# Reshaping a nanobody against a Bacillales N-acetyltransferase

The target is an N-acetyltransferase from Bacillales, or possibly one domain of it. The binding site combines a helix face with neighboring loops rich in charged side chains.

Target sequence: MRVLYDTPTATEFVGLRVAAGLSPRKIEHAEIGLANSIFTATIRSDDNELIAMGRIIGDGGCNFQVVDIAVRPDHQGKGLGKKIMEHITTYIETAIFEDSYVSLIADGEAHKLYAQYRFEPVGPSGRGMYYERQKKKLEIILVSNCRQSLEKLLFYFKLI

Starting nanobody: EVQLVESGGRLVRTGGSLRLSCAASGDTDSIDVMGWFRQAPGKEREVVAEIVVDNGVSWHADFVKGRFTISRDNAKNTVYLQMNSLKPEDTAVYYCAAKEYPGEPSPTYHWGQGTQVTVSS

Backbone model:
Amino acid sequence: MRVLYDTPTATEFVGLRVAAGLSPRKIEHAEIGLANSIFTATIRSDDNELIAMGRIIGDGGCNFQVVDIAVRPDHQGKGLGKKIMEHITTYIETAIFEDSYVSLIADGEAHKLYAQYRFEPVGPSGRGMYYERQKKKLEIILVSNCRQSLEKLLFYFKLI
Amino acid sequence: EVQLVESGGRLVRTGGSLRLSCAASGDTDSIDVMGWFRQAPGKEREVVAEIVVDNGVSWHADFVKGRFTISRDNAKNTVYLQMNSLKPEDTAVYYCAAKEYPGEPSPTYHWGQGTQVTVSS
Repeated sequence: MRVLYDTPTATEFVGLRVAAGLSPRKIEHAEIGLANSIFTATIRSDDNELIAMGRIIGDGGCNFQVVDIAVRPDHQGKGLGKKIMEHITTYIETAIFEDSYVSLIADGEAHKLYAQYRFEPVGPSGRGMYYERQKKKLEIILVSNCRQSLEKLLFYFKLI
Repeated sequence: EVQLVESGGRLVRTGGSLRLSCAASGDTDSIDVMGWFRQAPGKEREVVAEIVVDNGVSWHADFVKGRFTISRDNAKNTVYLQMNSLKPEDTAVYYCAAKEYPGEPSPTYHWGQGTQVTVSS
């Protein structure tokens, strides 16, 4: 197994995300996101298979985020997450301005790993938040409400 | 609600082949990933392979790499597991799984009832 700073293909990236329990991305969106990475670290098998990764994204100056820390489940428990975080934190300490804000969102028990690499919780004084997208259920509801039955529409106009 | 129905599990000799099928029905439009898991007696359930429904991106666990292949038929909402070069260690109940991601980061899992695969020496 070897650590590289290459950018995975979109296909490899999506496969690793899914394997690690993260949501898939559309290939076109993964291509854009990967091309705009500040830093990427990968771990590859001897057969050049993508086994683990981590990424830093950001504006290059003020705000950065560590994303896509992922390890194949059949390779977990072998220190690969720690190895990725070593390279991530080396990049933060050597290549990112000291006054830039570097953050992440920790899923599940991952905060235990990140705490070993100088990431601190923002709470209780701060909170991580995500923008919740409304899924197909709301689109069905909106269509139903906007496409009220002819009977219902006639009823409204008569207002009896 | 999503319903998953597996089929194809049976007894087979070492070195043999088997194809599992999983048909998804019900509210399937929200399913993002389908896959196969297995659970041998006294062991925890483990992932075998997964496939992204929309584009067919897949991955396989190393312990089945080169022997098992996941595939899909989106017209029928069906996934398959082609199992070649079977070993006694592959003996397990094989479960179909469907995952949807209503909000990051947590998936919602749907599980089939499982199908028994037994590989004799």

Every structure and effect here comes from computer prediction, with no experimental confirmation. Each round makes two replacements in the template, the best binder so far. Numbering is sequential along each chain and follows no antibody scheme.

## Round 1: tyrosine in place of Lys99, histidine in place of Tyr101

In the binder's CDR3, Lys99 grazes target Val18 and Gly21. Tyr101 rests on target Leu22, Ser23 and Pro24 and hydrogen-bonds to the Leu22 backbone. Is the variant predicted to bind more tightly or more loosely?

Result: Far more loosely, so the template stays. No reliable pose emerges to explain why, though histidine may cover too little of the loop.

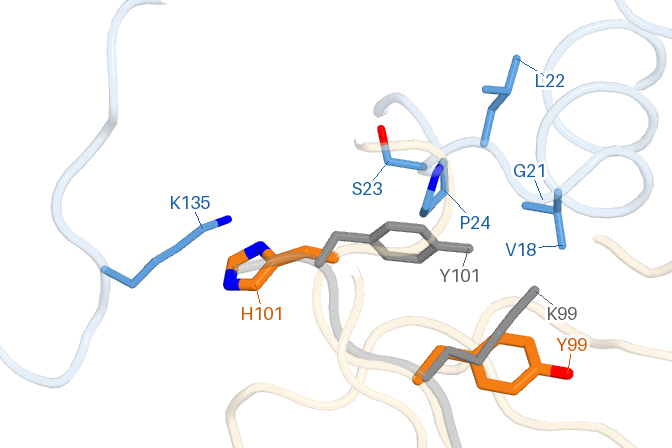
Tyrosine in place of Lys99 and histidine in place of Tyr101, overlaid on the earlier pose (old side chains gray, new orange), near target Val18 and Gly21 through Pro24 (blue). Throughout, dashed lines are the polar contacts of just the one model drawn; a bond that most other predictions lack is treated as absent in the text.

## Round 2: glutamate in place of Asp54, glutamine in place of Asn55

In CDR2, Asp54 has no steady contact, and Asn55 brushes target Arg25 and Ile27. Does this pair weaken predicted binding?

Result: No, it strengthens it, and this becomes the template. Glu54 stays free, while Gln55 lies against target Lys26 and hydrogen-bonds to the Arg25 and Ile27 backbones. Its extra methylene probably brings the amide within reach.

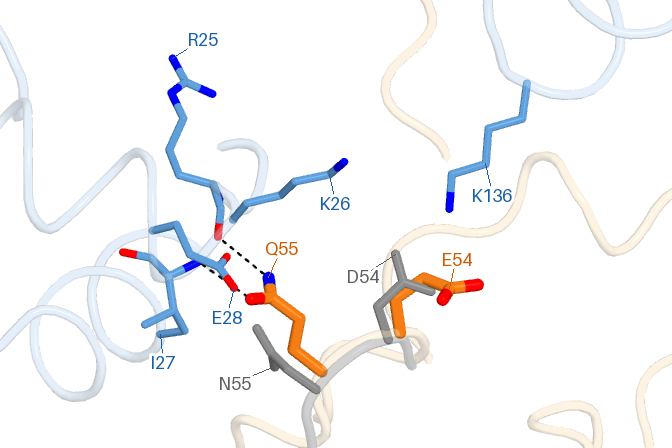
Glutamate in place of Asp54 and glutamine in place of Asn55, beside target Arg25 through Glu28.

## Round 3: leucine in place of Trp59, arginine in place of Tyr101

Trp59 in CDR2 sits against target Ala19, Arg72 and Pro73. Tyr101 covers the target's Leu22 loop and makes a backbone hydrogen bond to target Lys135. Would skipping this variant mean missing a better predicted binder?

Result: No, modelled binding falls sharply, and the template stands. The pose is uncertain, but losing two aromatic rings plausibly costs packing.

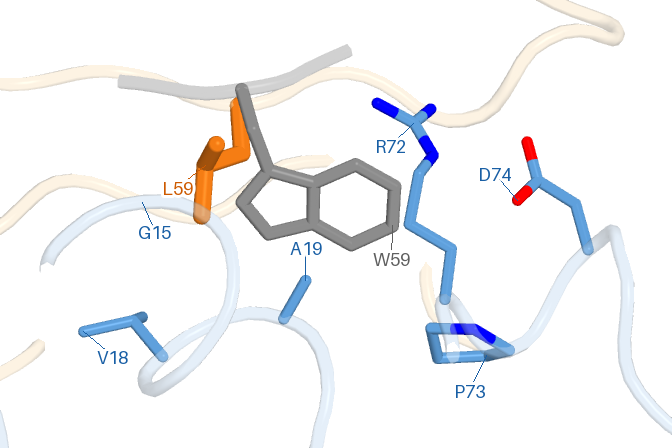
Leucine in place of Trp59, near target Ala19, Arg72 and Pro73.

## Round 4: threonine in place of Asp32, glycine in place of Pro105

Asp32 in CDR1 touches target Pro24 and forms a salt bridge with Lys135. Pro105 in CDR3 leans on target Asp107. Is predicted binding tighter or looser?

Result: Neither; it roughly matches the template, which stays. Both new residues only skim the target, suggesting that the old contacts contribute little.

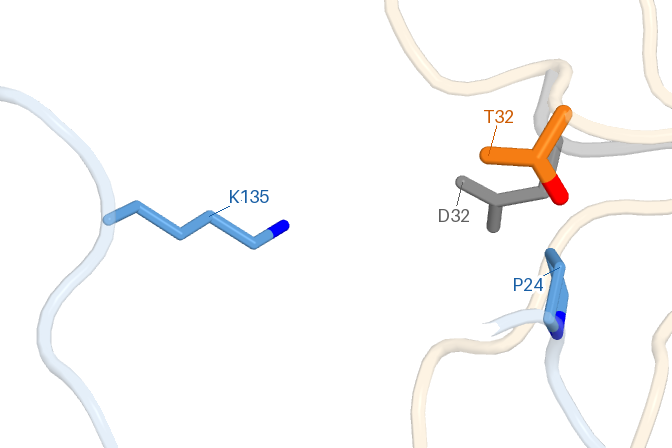
Threonine in place of Asp32, near target Pro24 and Lys135.

## Round 5: aspartate in place of Glu54, aspartate in place of Pro102

Neither Glu54 nor CDR3's Pro102 touches the target steadily. Do these replacements weaken modelled binding?

Result: No, it is about unchanged, and the template remains. Asp54 is also free, while Asp102 forms a salt bridge with target Lys135, perhaps only repaying the cost of shedding water.

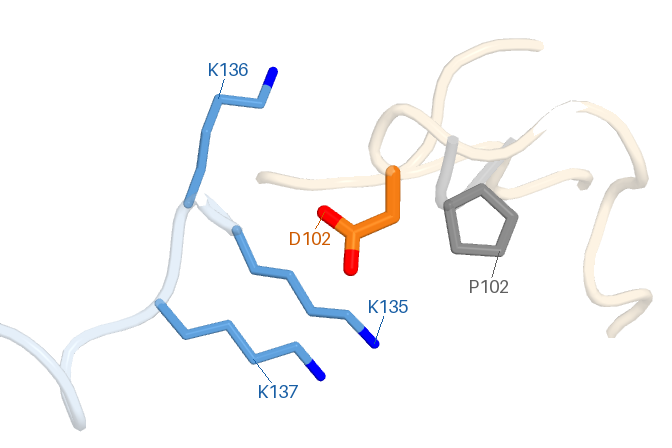
Aspartate in place of Pro102, near target Lys135 through Lys137.

## Round 6: asparagine in place of Gln55, aspartate in place of Glu104

Gln55 holds the target's Arg25 and Ile27 backbones, and Glu104 in CDR3 grazes target Tyr130. Would dropping this pair forfeit a better predicted binder?

Result: No, computed binding declines, so the template stays. Asp104 bonds with target Ser23 and Arg25, but Asn55 loses the backbone hydrogen bonds, again suggesting that reach matters.

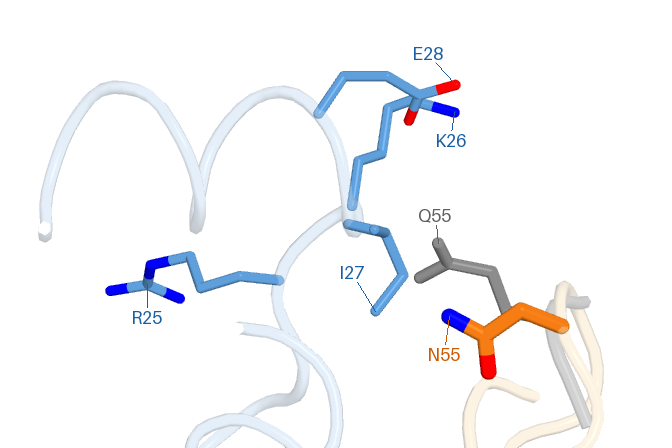
Asparagine in place of Gln55, beside target Arg25 through Glu28.

## Round 7: valine in place of Ser30, leucine in place of Val33

In CDR1, Ser30 brushes target Lys135, while Val33 nestles against target Val18 and Pro24. Should we expect a tighter or a looser binder?

Result: A much looser one is predicted, and the template holds. Leu33 keeps the same partners, but binder Glu50 leaves target Val18 and Gln55 loses its bond to target Arg25. The bulkier leucine may nudge the interface out of register.

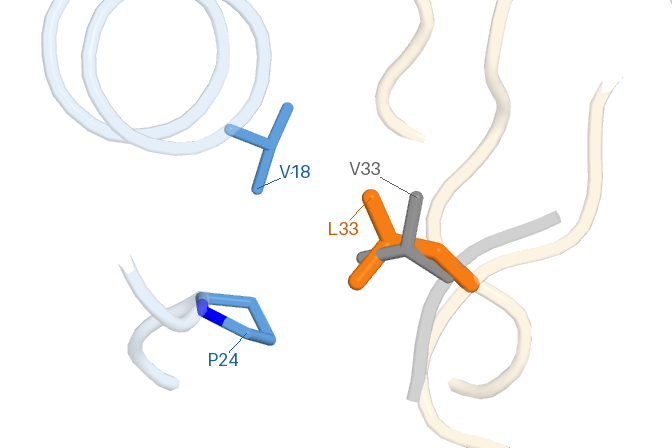
Leucine in place of Val33, against target Val18 and Pro24.

## Round 8: tyrosine in place of Glu50, isoleucine in place of Val57

Both positions lie in CDR2, where Glu50 contacts target Val18 and Val57 contacts target Val14 and Ile27. Is the predicted binding weaker?

Result: Yes, far weaker, and neither replacement is kept. There is no dependable pose, so crowding against the helix is only a guess.

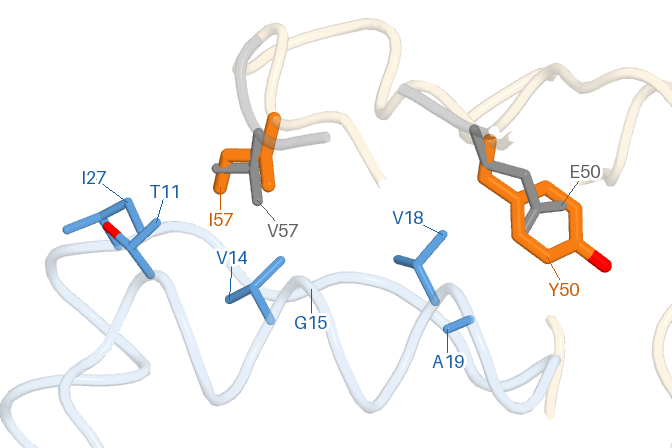
Tyrosine in place of Glu50 and isoleucine in place of Val57, near target Val14, Val18 and Ile27.

## Round 9: proline in place of Glu50, threonine in place of Glu54

Glu50 rests on target Val18, while Glu54 still lacks a steady partner. Would passing over this variant mean missing a predicted gain?

Result: No, modelled binding drops steeply, and the template stays. Pro50 still touches Val18 and Thr54 is free, but binder Val33 leaves Val18 and framework His60 loses its backbone bond to target Arg72. Proline may distort the strand supporting this surface.

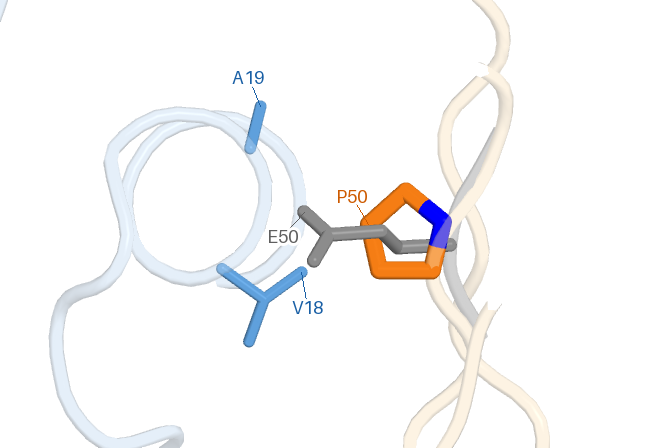
Proline in place of Glu50, near target Val18 and Ala19.

## Round 10: arginine in place of Pro102, serine in place of Pro105

Pro102 makes no lasting contact, and Pro105 lies against target Asp107. Does modelled binding tighten or loosen?

Result: It tightens greatly, making this the template. Arg102 forms a salt bridge with target Glu132, and Ser105 adds a hydrogen bond to Asp107 that proline cannot donate. Elsewhere, binder Glu54, Gln55 and Glu104 gain polar links to target Lys26, Glu28 and Arg17, respectively. Removing the prolines may let CDR3 settle against its acidic neighbors, though neither replacement can be credited alone.

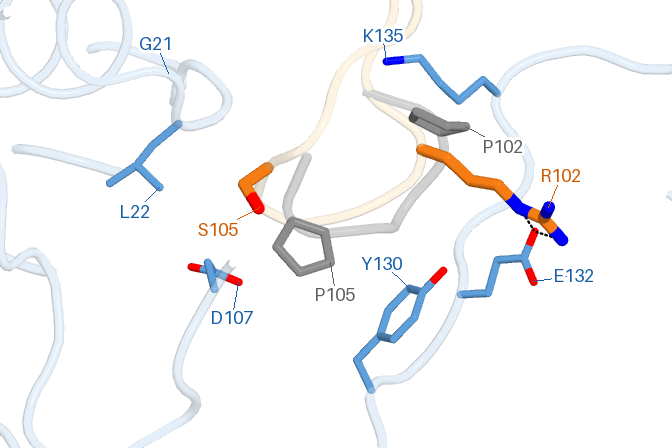
Arginine in place of Pro102 and serine in place of Pro105, near target Asp107 and Glu132.

## Round 11: phenylalanine in place of Val57, histidine in place of Tyr101

Val57 meets target Thr11, Val14 and Ile27, while Tyr101 spans target Gly21 through Pro24. Does the pair make a weaker predicted binder?

Result: Yes, much weaker, so the template stands. Phe57 retains only Ile27. His101 bonds to the Gly21 backbone but loses Pro24 and the bonds to target Leu22 and Lys135. One ring may be too large and the other too small.

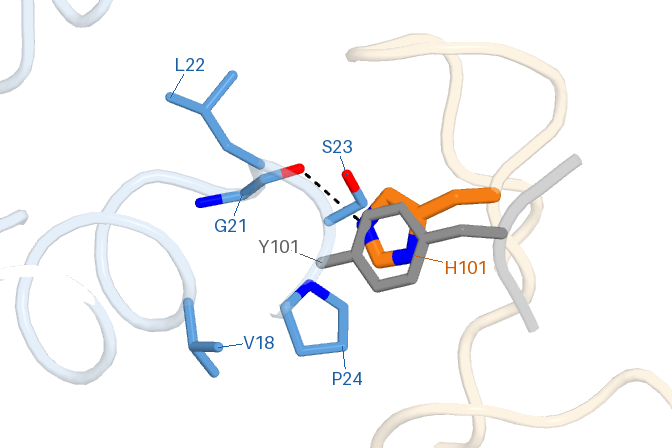
Histidine in place of Tyr101, beside target Gly21 through Pro24.

## Round 12: methionine in place of Gln55, tryptophan in place of Tyr101

Gln55 hydrogen-bonds to target Glu28 and the Ile27 backbone, and Tyr101 to target Leu22 and Lys135. Would discarding this pair cost us a better predicted binder?

Result: No, computed binding is far poorer, and the template remains. Met55 touches Ile27 and Trp101 covers Leu22 through Pro24, but those hydrogen bonds vanish. Packing alone seems a poor substitute.

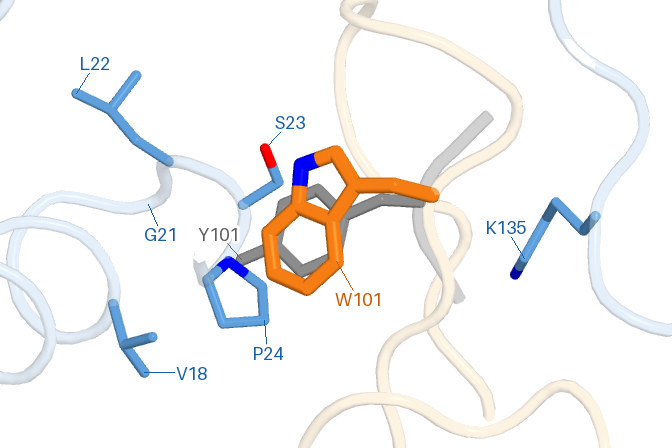
Tryptophan in place of Tyr101, beside target Gly21 through Pro24 and Lys135.

## Round 13: tyrosine in place of Gln55, histidine in place of Ser105

Gln55 engages target Lys26 through Glu28, and Ser105 bonds to target Asp107. Is the expected grip tighter or looser?

Result: Far looser in the prediction, so neither is kept. His105 preserves the Asp107 bond, while Tyr55 shifts to target Arg25 and Lys26, bonding to the latter's backbone. Losing Ile27 and Glu28 may be the problem, as may histidine's bulk.

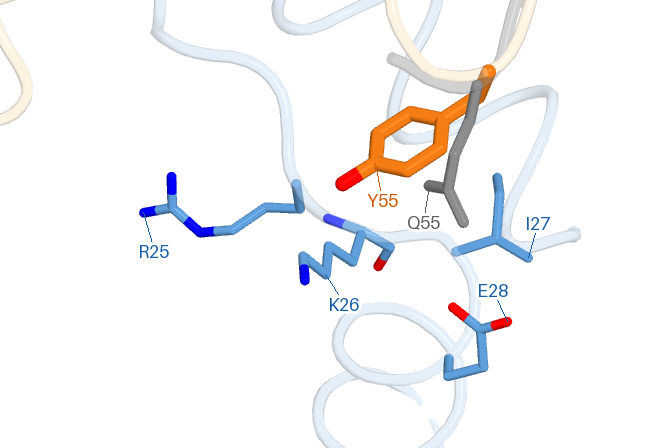
Tyrosine in place of Gln55, beside target Arg25 through Glu28.

## Round 14: lysine in place of Glu54, phenylalanine in place of Tyr101

Glu54 pairs with target Lys26, and Tyr101 both covers and hydrogen-bonds to the target's Leu22 loop. Does computed binding weaken?

Result: Yes, and the template stays. Phe101 keeps the packing without the hydrogen bonds, and Lys54 finds no partner. The missing hydroxyl and the reversed charge near Lys26 could both contribute.

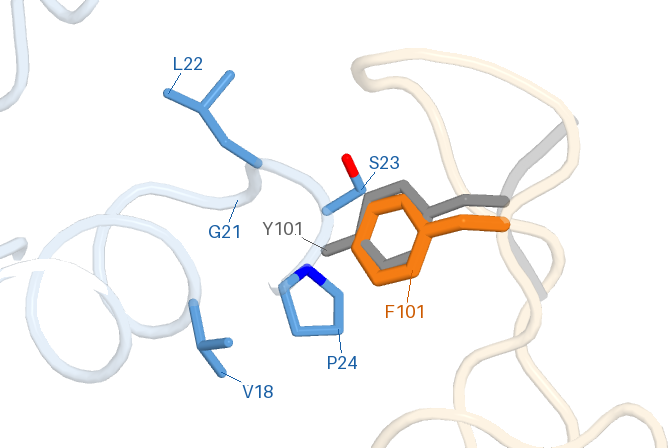
Phenylalanine in place of Tyr101, beside target Gly21 through Pro24.

## Round 15: glycine in place of Glu54, serine in place of Glu104

Glu54 forms a salt bridge with target Lys26, as Glu104 does with target Arg17 and Arg25. Would leaving this variant out mean missing a better predicted binder?

Result: No, modelled binding falls a long way, and the template holds. Neither new residue touches the target steadily, so the lost charge pairing is the likely cause.

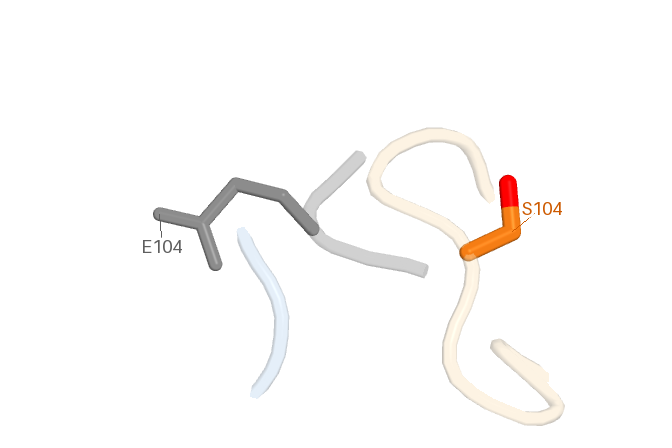
Serine in place of Glu104, with the old binder overlaid on the new pose and no target residue close enough to draw.

## What this target wants from a binder

The best design comes from round 10. It carries Glu54, Gln55, Arg102 and Ser105, has a confidently modelled interface, and is predicted to bind far better than the starting nanobody.

Final sequence: EVQLVESGGRLVRTGGSLRLSCAASGDTDSIDVMGWFRQAPGKEREVVAEIVVEQGVSWHADFVKGRFTISRDNAKNTVYLQMNSLKPEDTAVYYCAAKEYRGESSPTYHWGQGTQVTVSS

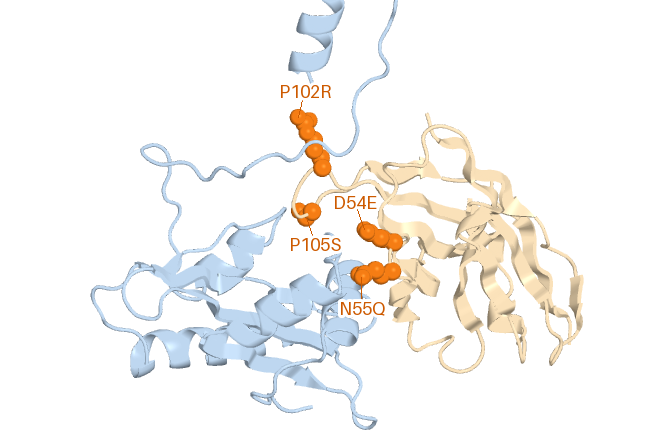
The final complex, with the target pale blue, the binder pale orange and the side chains changed from the start as orange spheres.

Because replacements come in pairs, preferences at single positions are inferences. The predictions favor tyrosine at binder position 101, combining ring packing and hydrogen bonding along target Gly21 through Pro24. They also favor keeping compact valines at 33 and 57, Glu50 against target Val18, and Trp59 beside target Arg72 and Pro73. Framework His60, Asp62 and Lys65 add polar contacts but go untested.

Around that center, the predictions favor matched polar side chains: glutamine at 55 to reach target Ile27 and Glu28, glutamates at 54 and 104 facing basic residues, and Arg102 with Ser105 facing target Glu132 and Asp107. They disfavor extra bulk at binder positions 33, 50 and 57, proline at 50, stripping the two outer glutamates of their charge, and trading the hydrogen bonds at 55 or 101 for packing alone.